Biochemist: The target is Protein yippee-like from Clonostachys, possibly one domain of it: MQIQVPPAVDQQAKVYDCKTCEVPLALERSRIARHNKYQGRDGPAFLFRETSNIHASPPFEMEMTTGRHTVRNISCAKCDALVGWMYVNAPRASEQYKVGNYMLEKELLCEGVEGQHEADSPL
The starting binder is a nanobody, numbered sequentially along the chain shown: QVQLVESGGGLVQAEGSLRLSCLVSGDILGIVAAGWYRQAPGKQREFVARIRSDGSTDYADSVRGRFTISKDNSKKTLYLQMGSLQPEDTAVYYCRLLAWHEYWGQGTQVTVSS

Predicted structure:
Amino acid sequence: MQIQVPPAVDQQAKVYDCKTCEVPLALERSRIARHNKYQGRDGPAFLFRETSNIHASPPFEMEMTTGRHTVRNISCAKCDALVGWMYVNAPRASEQYKVGNYMLEKELLCEGVEGQHEADSPL
Amino acid sequence: QVQLVESGGGLVQAEGSLRLSCLVSGDILGIVAAGWYRQAPGKQREFVARIRSDGSTDYADSVRGRFTISKDNSKKTLYLQMGSLQPEDTAVYYCRLLAWHEYWGQGTQVTVSS
């Protein structure tokens, strides 16, 4: 008889969930953490390499403090709460590392643990 | 400077039909979704229908099969075609636009008489 071993602790990585409906949006292990704090529309934000459970607008140009960027607005796929944006293009070399990555607004997130969500919440 | 103006509400008999319109004015960036919500007196505002920028749609169970959401991008207008109306559909109907910010209209009254 084979005894099933529970998953290792690091497989229960920290997850950032939609604050409104608690579906998982991003994993801590995909967060890009640098010395500078990132700023969202109404407060601090986190930059991630990957997201899940989102819908995105078509790309559009937006003038930001650091120059004109091309972005896609993003929302939670389940509840339509606005959650952030992704970068499609950036105006200069110092901003290029953001391209292809996702800015999620901290006030629109709550923390959870991967593997403790409802069965139909992918991650 | 973004405004949403609903129209097309009114009084209709049960089993009747109405089409609501929501005209969007102003420069709108980053539209992810648009939709309709309703609020009956003494009740919380509830979801009715939504259309996303990719064209996918969702409906509340209470209206599925009777209501149809659509949009006309050239007219900057969102529509809700309401069929087989019942007295329980009586409410103020609100247009919602999810763009760089969230925007709401002021509402239009729909009253369904028995």
Every structure here is computed rather than measured, and so is every effect on binding, which is a model's judgement of how good the predicted interface looks.
The starting design is the first incumbent, meaning the running best. Step 1 carries two mutations, G30I in CDR1 and L98I in CDR3. Gly30 makes a backbone hydrogen bond to the target's Asn73, and Leu98 sits against the target's Asp80 and Leu82. How does the pair do?

Structural biologist: It scores far below the incumbent, which stays. The model finds no reliable placement for this variant, so no new contacts can be read. One inference is that isoleucine adds bulk at a position where glycine had no side chain, but the two mutations can't be separated.

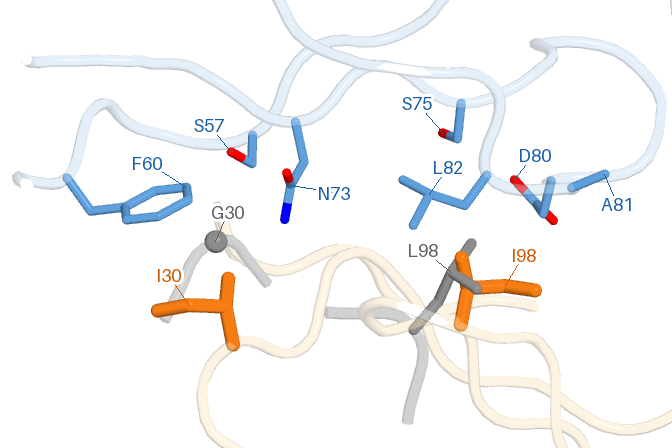
G30I and L98I near target residues Asn73, Asp80 and Leu82, with old side chains gray, new ones orange and the target blue. Dashes in these pictures mark polar contacts in a single prediction; the text counts only contacts that most of the models share.

Biochemist: Step 2 is V32I in CDR1 with W100F in CDR3. Val32 lies against the target's His55, Ser57 and Asn73. Trp100 covers the target's Arg41, Phe60, Met62, Asn73 and Trp85, and its backbone hydrogen-bonds to Arg41. Does phenylalanine serve in tryptophan's place?

Structural biologist: Not in this pairing: the variant scores far below, and the incumbent holds. The prediction gives no trustworthy pose. Phenylalanine is still aromatic but smaller, so it probably covers less of that broad patch. V32I changed too, so the blame isn't settled.

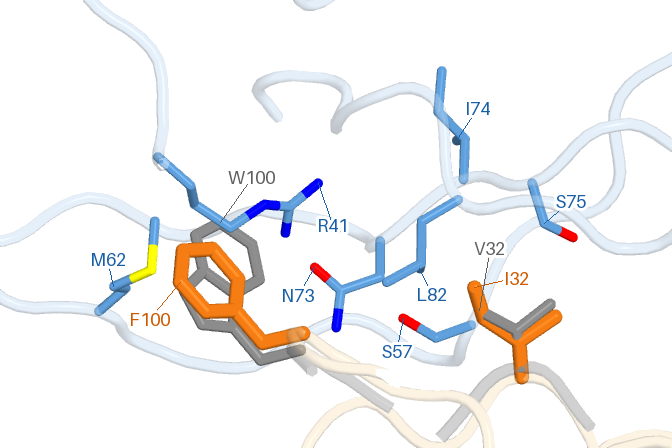
V32I and W100F near target residues Arg41, Met62, Asn73 and Ile74.

Biochemist: Step 3 joins L29V in CDR1 to S53K in CDR2. Leu29 rests on the target's Phe60, while the side chain of Ser53 hydrogen-bonds to the backbone of the target's Ala56. What follows?

Structural biologist: Another score far below the incumbent, which is kept. The binder's position is too uncertain to list contacts. Lysine is much longer than serine and charged, so it may not fit where a small polar group sat. Valine is also smaller than leucine, and the step doesn't say which change matters more.

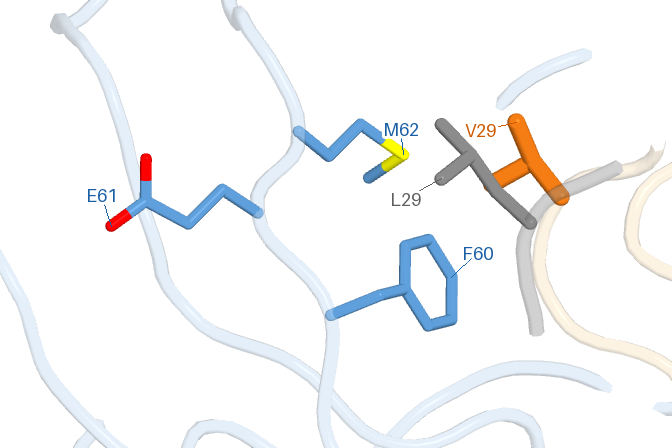
L29V near target residues Phe60, Glu61 and Met62.

Biochemist: Step 4 has three mutations: G30R in CDR1, and R96S and L98V in CDR3. Gly30 has its backbone bond to the target's Asn73, Arg96 makes only slight contact with the target's Asp80, and Leu98 lies on the target's Asp80 and Leu82.

Structural biologist: The trio scores far below, leaving the incumbent in place, and no dependable interface is predicted. R96S removes a positive charge close to the acidic Asp80, a plausible cost. The large side chain at 30 and the smaller one at 98 are equally open to suspicion.

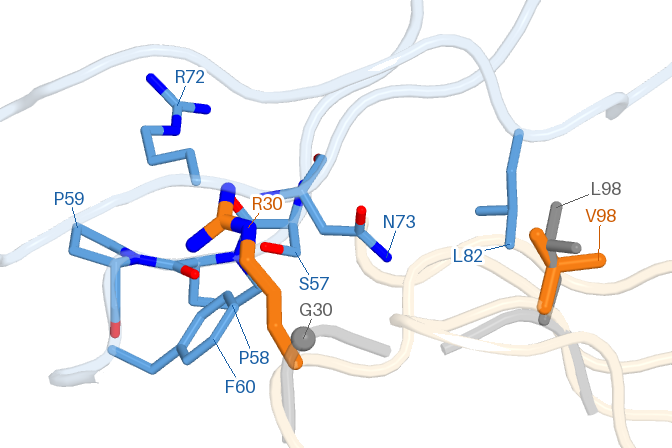
G30R and L98V, laid onto the earlier design's pose, near target residues Phe60, Asn73 and Leu82.

Biochemist: Step 5 is R52S in CDR2 with L98R and W100L in CDR3. Arg52 does a lot: it contacts and hydrogen-bonds the target's His55, bonds to the backbone of the target's Ala77, and forms a salt bridge with the target's Asp80. Leu98 and Trp100 have the contacts already described. Can arginine at 98 make up for losing it at 52?

Structural biologist: The score says no, falling far below the incumbent, which remains. The model can't settle on a pose. Serine is short and uncharged, so it can't form Arg52's salt bridge; that loss likely contributes, alongside two changes in CDR3 that may do as much harm.

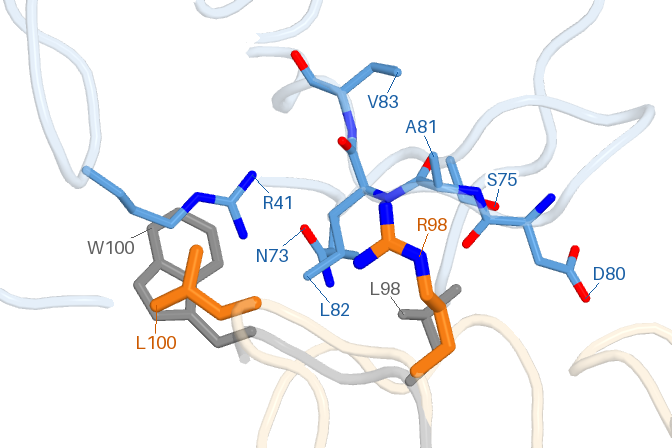
L98R and W100L, laid onto the earlier design's pose, near target residues Arg41, Asn73, Asp80 and Leu82.

Biochemist: Step 6 combines V32S in CDR1, R52Y in CDR2 and L98Y in CDR3. That touches the valine beside the target's His55, Ser57 and Asn73, the arginine paired with the target's Asp80, and the leucine over the target's Asp80 and Leu82.

Structural biologist: Far below the incumbent again, so nothing is carried forward, and no pose is firm enough to describe. Tyrosine can hydrogen-bond but lacks arginine's positive charge, so the pairing with Asp80 is probably missed. Three mutations at once leave each one's share unknown.

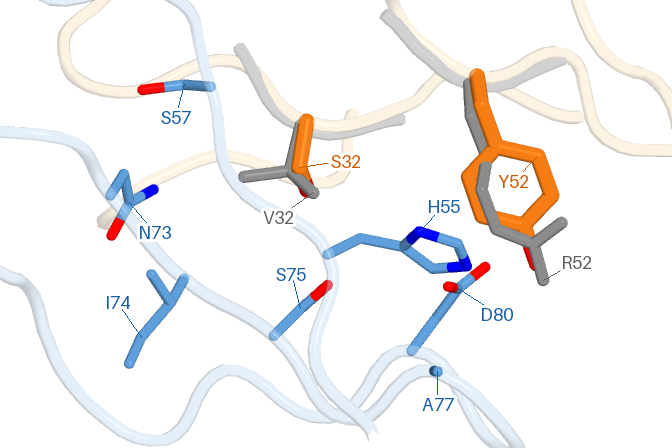
V32S and R52Y, laid onto the earlier design's pose, near target residues His55, Asn73, Ala77 and Asp80.

Biochemist: Step 7 stays within CDR1: I31V and V32A. Ile31 has only light contact with the target's Ser57 and Pro58; Val32 is the better-placed neighbour, against His55, Ser57 and Asn73 of the target. Both changes trim a nonpolar side chain. Is that tolerated?

Structural biologist: The model doesn't favor it. The variant scores far below and the incumbent stands, with no credible placement to examine. Less nonpolar surface may be part of the cause, yet such modest trims don't obviously account for so large a drop.

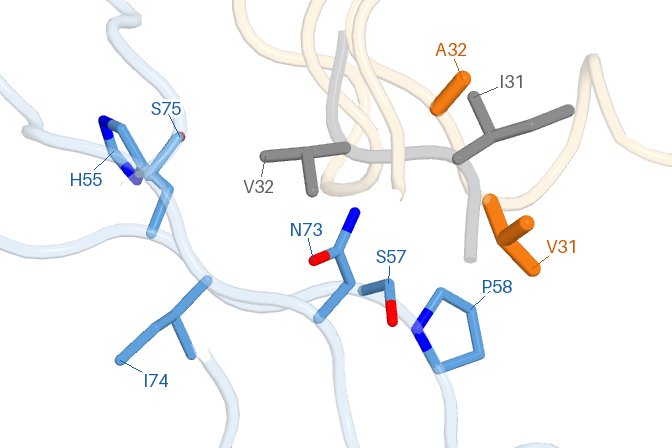
I31V and V32A, laid onto the earlier design's pose, near target residues His55, Ser57, Pro58 and Asn73.

Biochemist: Step 8 goes larger, with V32F in CDR1, S53H in CDR2 and A99Y in CDR3. Val32 keeps its usual three neighbours, Ser53 bonds to the backbone of the target's Ala56, and Ala99 uses its own backbone to bond the target's Asn73.

Structural biologist: This one also scores far below, and the incumbent is unchanged. The predicted complex is too unsure to give contacts. All three replacements are bulkier than the originals, so crowding is a reasonable inference, though not one that can be pinned to a single position.

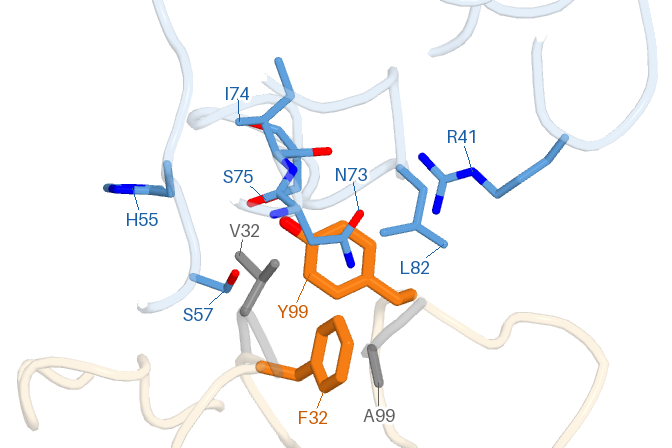
V32F and A99Y, laid onto the earlier design's pose, near target residues Arg41, His55, Asn73 and Leu82.

Biochemist: Step 9 brings V32I back, now with A33V beside it in CDR1 and W100R in CDR3. Ala33 only grazes the target's Asp80. Trp100 still spans the target's Arg41, Phe60, Met62, Asn73 and Trp85.

Structural biologist: The result is far below the incumbent, which goes on as before, and again no pose can be relied on. At 100, a positive charge replaces an aromatic ring system next to the target's own Arg41, so repulsion is a likely factor. The CDR1 mutations can't be cleared, however.

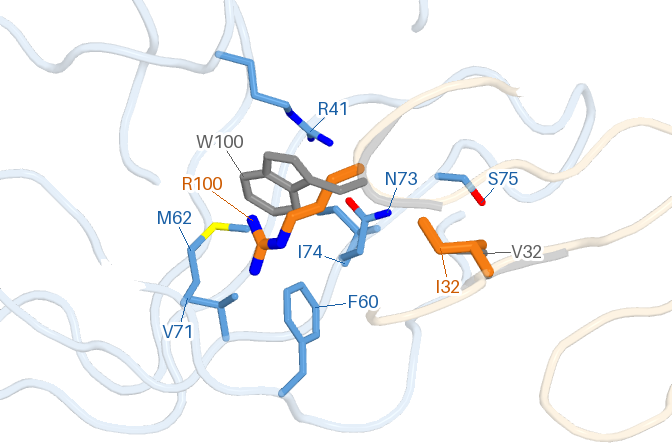
V32I and W100R, laid onto the earlier design's pose, near target residues Arg41, Phe60, Met62 and Asn73.

Biochemist: Step 10 is G30Q and V32T in CDR1 with R52M in CDR2. At stake are Gly30's backbone bond to the target's Asn73, Val32's contacts with His55, Ser57 and Asn73, and Arg52's links to the target's His55, Ala77 and Asp80.

Structural biologist: It scores far below, and the incumbent is retained, but here there is a pose to read, and it has shifted. Gln30 touches the target's Phe60 and its side chain bonds to the backbone of Glu61. Thr32 also meets Phe60, and Met52 meets Pro58. The binder's Tyr37 and Arg96 now engage the target's Asp80, while Leu29 leaves Phe60, Arg50 no longer lies against Asp80, and Ser53 loses its bond to Ala56. Methionine has no charge to offer Asp80, which may help explain the move; new contacts alone don't rescue the score.

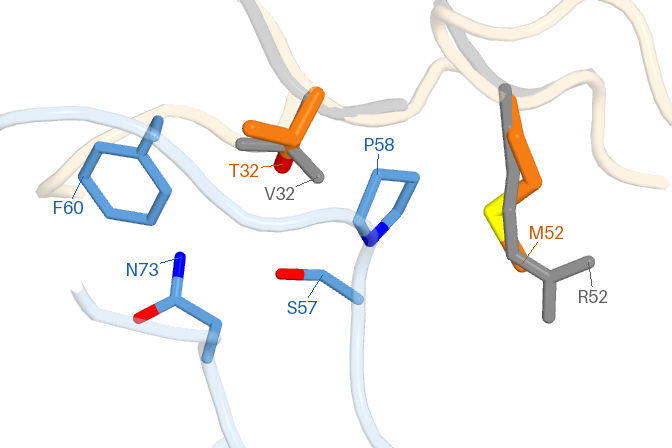
V32T and R52M, with the old binder laid onto the new pose, near target residues Ser57, Pro58, Phe60 and Asn73.

Biochemist: Step 11 pairs A33H in CDR1 with R50K in CDR2. Ala33 is the residue grazing the target's Asp80, and Arg50 both lies against Asp80 and forms a salt bridge with it. Lysine keeps the positive charge, so is that enough?

Structural biologist: Not alongside A33H. The pair scores far below, the incumbent stays, and the model commits to no pose. Because charge is conserved at 50, charge loss there isn't the answer; histidine's greater size at 33 might be, but the contacts don't settle it.

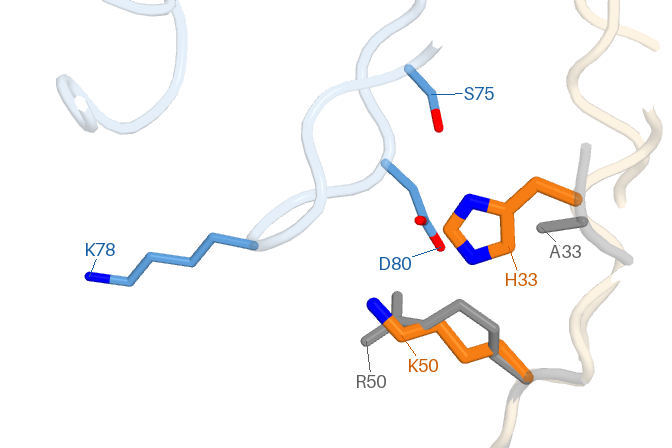
A33H and R50K, laid onto the earlier design's pose, near target residues Ser75, Lys78 and Asp80.

Biochemist: Step 12 is G30Y in CDR1 and A99V in CDR3. Both original residues bond to the target's Asn73 through their backbones, which a side-chain change needn't remove.

Structural biologist: Even so, the variant scores far below the incumbent, which is kept, and its placement is unresolved. Both replacements add bulk beside those backbone bonds, so crowding may disturb them. Either mutation could be responsible.

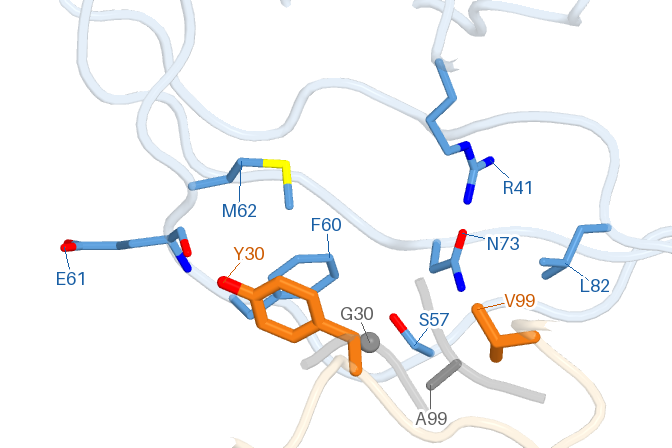
G30Y and A99V, laid onto the earlier design's pose, near target residues Arg41, Phe60, Asn73 and Leu82.

Biochemist: Step 13 has V32S in CDR1 and W100D in CDR3. Val32 and Trp100 are both nonpolar contact residues, and Trp100 has the widest reach in the interface.

Structural biologist: Both become polar, and the score lands far below. The incumbent survives; the variant has no pose worth interpreting. Aspartate is small and charged, poorly suited to the target's Phe60, Met62 and Trp85, which probably hurts, with V32S as a possible accomplice.

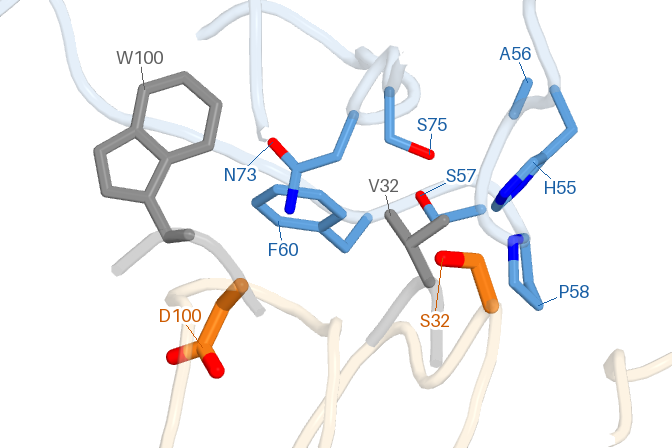
V32S and W100D near target residues His55, Ser57, Phe60 and Asn73.

Biochemist: Step 14 keeps an aromatic at 100: V32S in CDR1, R52Q in CDR2 and W100Y in CDR3. The originals are the valine on His55, Ser57 and Asn73, the arginine bridging to Asp80, and the tryptophan over the Phe60 and Trp85 region of the target.

Structural biologist: The incumbent comes out far ahead, as this variant scores far below it without a settled pose. Glutamine is polar but neutral, so Arg52's salt bridge can't form, a likely loss. Tyrosine's own effect stays hidden behind the other two changes.

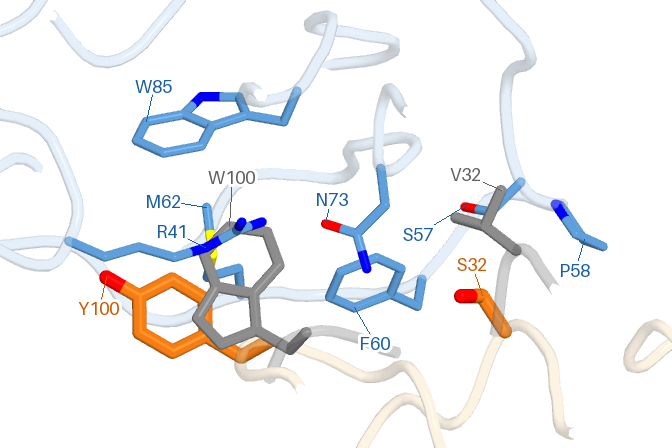
V32S and W100Y near target residues Arg41, Phe60, Met62, Asn73 and Trp85.

Biochemist: Step 15 is G30A in CDR1, R52P in CDR2 and W100N in CDR3. G30A is about the smallest side chain that can be added there; the other two replace the arginine facing the target's His55 and Asp80 and the broad tryptophan.

Structural biologist: Far below once more, with the incumbent untouched and the pose undetermined. Asparagine is small and polar where tryptophan offered a large nonpolar surface, which likely costs contact. Whether G30A alone would be acceptable can't be told.

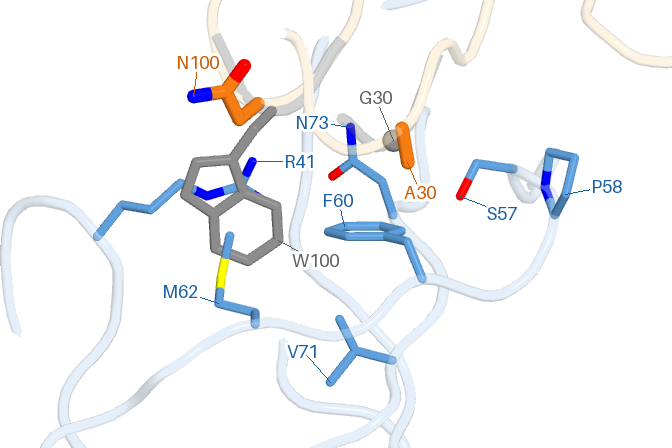
G30A and W100N, laid onto the earlier design's pose, near target residues Arg41, Phe60, Met62 and Asn73.

Biochemist: Step 16 puts V32I with A34M, both in CDR1. Val32 contacts the target's His55, Ser57 and Asn73, while Ala34 has no lasting contact with the target. What does the model make of it?

Structural biologist: This variant scores above the incumbent and replaces it, so both mutations carry forward. Ile32 now lies against the target's Ser57, Asn73, Ile74 and Ser75. Met34 still has no lasting target contact, and Ser53 loses its bond to the backbone of Ala56. Isoleucine's extra nonpolar bulk probably suits the stretch around Ile74, although A34M may contribute indirectly. V32I also appeared in steps 2 and 9, each time with Trp100 replaced.

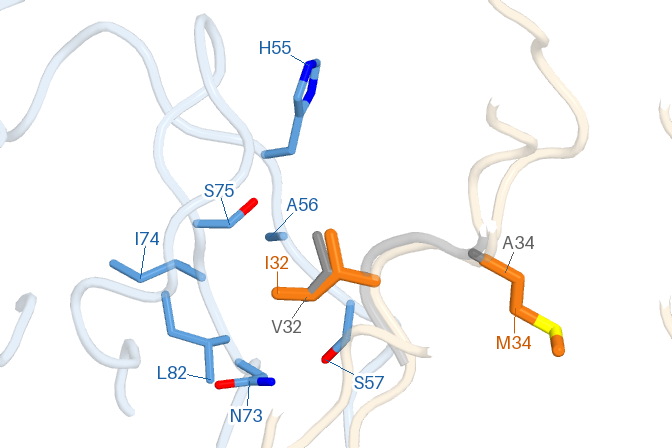
V32I and A34M near target residues His55, Asn73, Ile74 and Ser75.

Biochemist: Step 17 builds on that new incumbent with L98F and W100L, both in CDR3. Leu98 lies on the target's Asp80 and Leu82. Trp100 keeps its earlier contacts and now reaches the target's Met64 too.

Structural biologist: The double change scores far below, so the step 16 design remains the incumbent. No firm pose emerges. Leucine is nonpolar but smaller than tryptophan and not aromatic, so reduced coverage is a fair inference, with L98F unresolved.

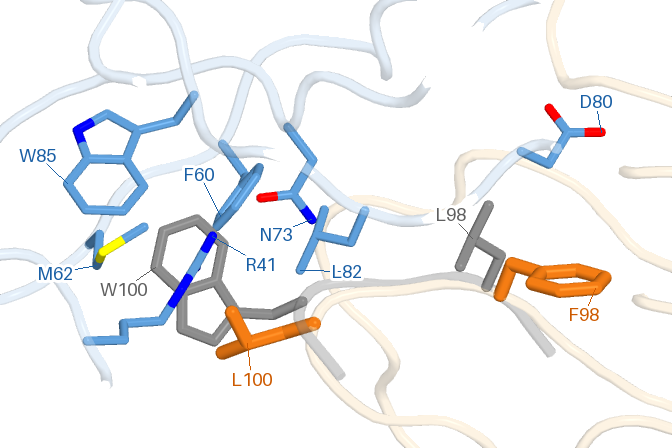
L98F and W100L near target residues Arg41, Phe60, Asp80, Leu82 and Trp85.

Biochemist: Step 18 is G30P and I32M in CDR1 with L98T in CDR3. Gly30 bonds to the target's Asn73 by its backbone, Ile32 touches Ser57, Asn73, Ile74 and Ser75, and Leu98 sits on Asp80 and Leu82.

Structural biologist: It scores far below the incumbent, which persists, and the model offers no secure placement. Threonine is smaller and more polar than leucine, a poorer partner for the target's Leu82. Proline at 30 and methionine at 32 may matter just as much.

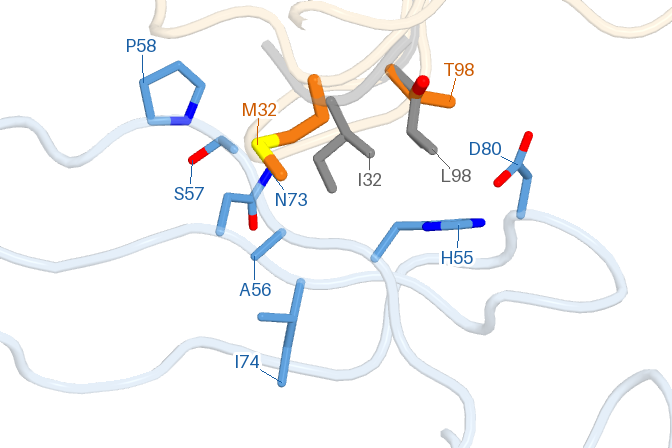
I32M and L98T, laid onto the earlier design's pose, near target residues His55, Asn73, Ile74 and Asp80.

Biochemist: Step 19 holds I28V and A33M in CDR1 and E102D in CDR3. Ile28 has no lasting target contact, Ala33 grazes Asp80, and Glu102 has a faint contact with the target's Leu82.

Structural biologist: The trio scores above the incumbent and takes its place. Met33 now lies against the target's Asp80, where Arg50 gives up its packing but keeps its salt bridge. Val28 still lacks lasting contact, and Asp102's touch on Leu82 is as faint as before. Methionine's longer side chain plausibly explains the new contact, but the gain belongs to the three mutations together.

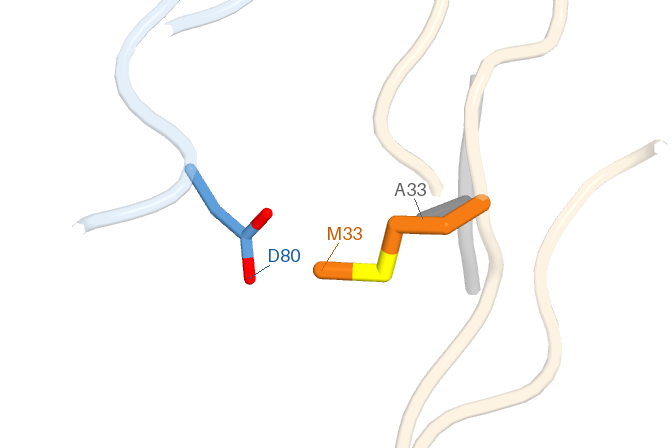
A33M near target residue Asp80.

Biochemist: That was the last step. Which design is best overall, and what does this target want?

Structural biologist: The step 19 design is the overall best. It carries I28V, V32I, A33M, A34M and E102D, scores far above the start, and has a confidently predicted interface. Its sequence is: QVQLVESGGGLVQAEGSLRLSCLVSGDVLGIIMMGWYRQAPGKQREFVARIRSDGSTDYADSVRGRFTISKDNSKKTLYLQMGSLQPEDTAVYYCRLLAWHDYWGQGTQVTVSS

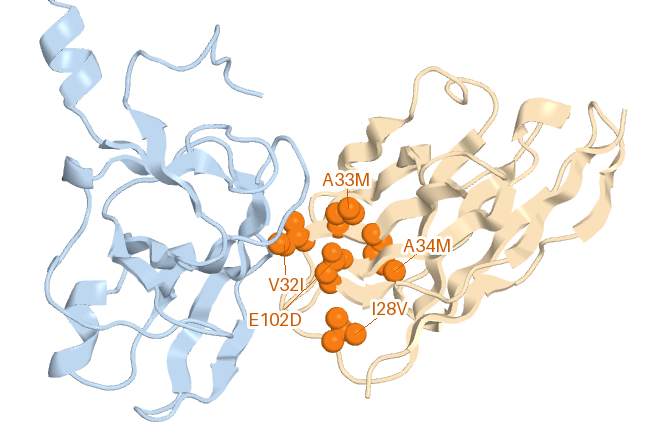
The whole final complex, with the target pale blue, the binder pale orange, and the side chains that differ from the start as orange spheres.

Structural biologist: The predictions favor a large aromatic anchor, tryptophan at 100, over the target's Arg41, Phe60, Met62, Asn73 and Trp85. Phenylalanine, tyrosine, leucine, arginine, aspartate and asparagine there all came with far lower scores, though always beside other mutations.

They also favor positive charge facing Asp80. Arg50 and Arg52 both form salt bridges with it, and Arg52 also bonds to His55. No replacement at 52 held up, and lysine at 50 fell together with A33H.

Leucine at 98 is best kept against Asp80 and Leu82, as every substitute accompanied a large drop. At 32, a medium-sized nonpolar side chain looks best: isoleucine features in the gain, while alanine, serine, threonine, phenylalanine and methionine all sit in losing combinations. At 33, methionine is favored, with valine and histidine seen only in losing ones.

Keep Gly30 and Ala99 small, since their backbones bond to Asn73 and each larger replacement arrived with a large loss. Leu29 is worth keeping on Phe60. Ser53's bond to Ala56 seems dispensable, as the design improved without it, but lysine and histidine there came with poor scores.

Above all, avoid disturbing several anchors at once. Most losing steps did so, which is why these lessons describe positions with more confidence than single mutations.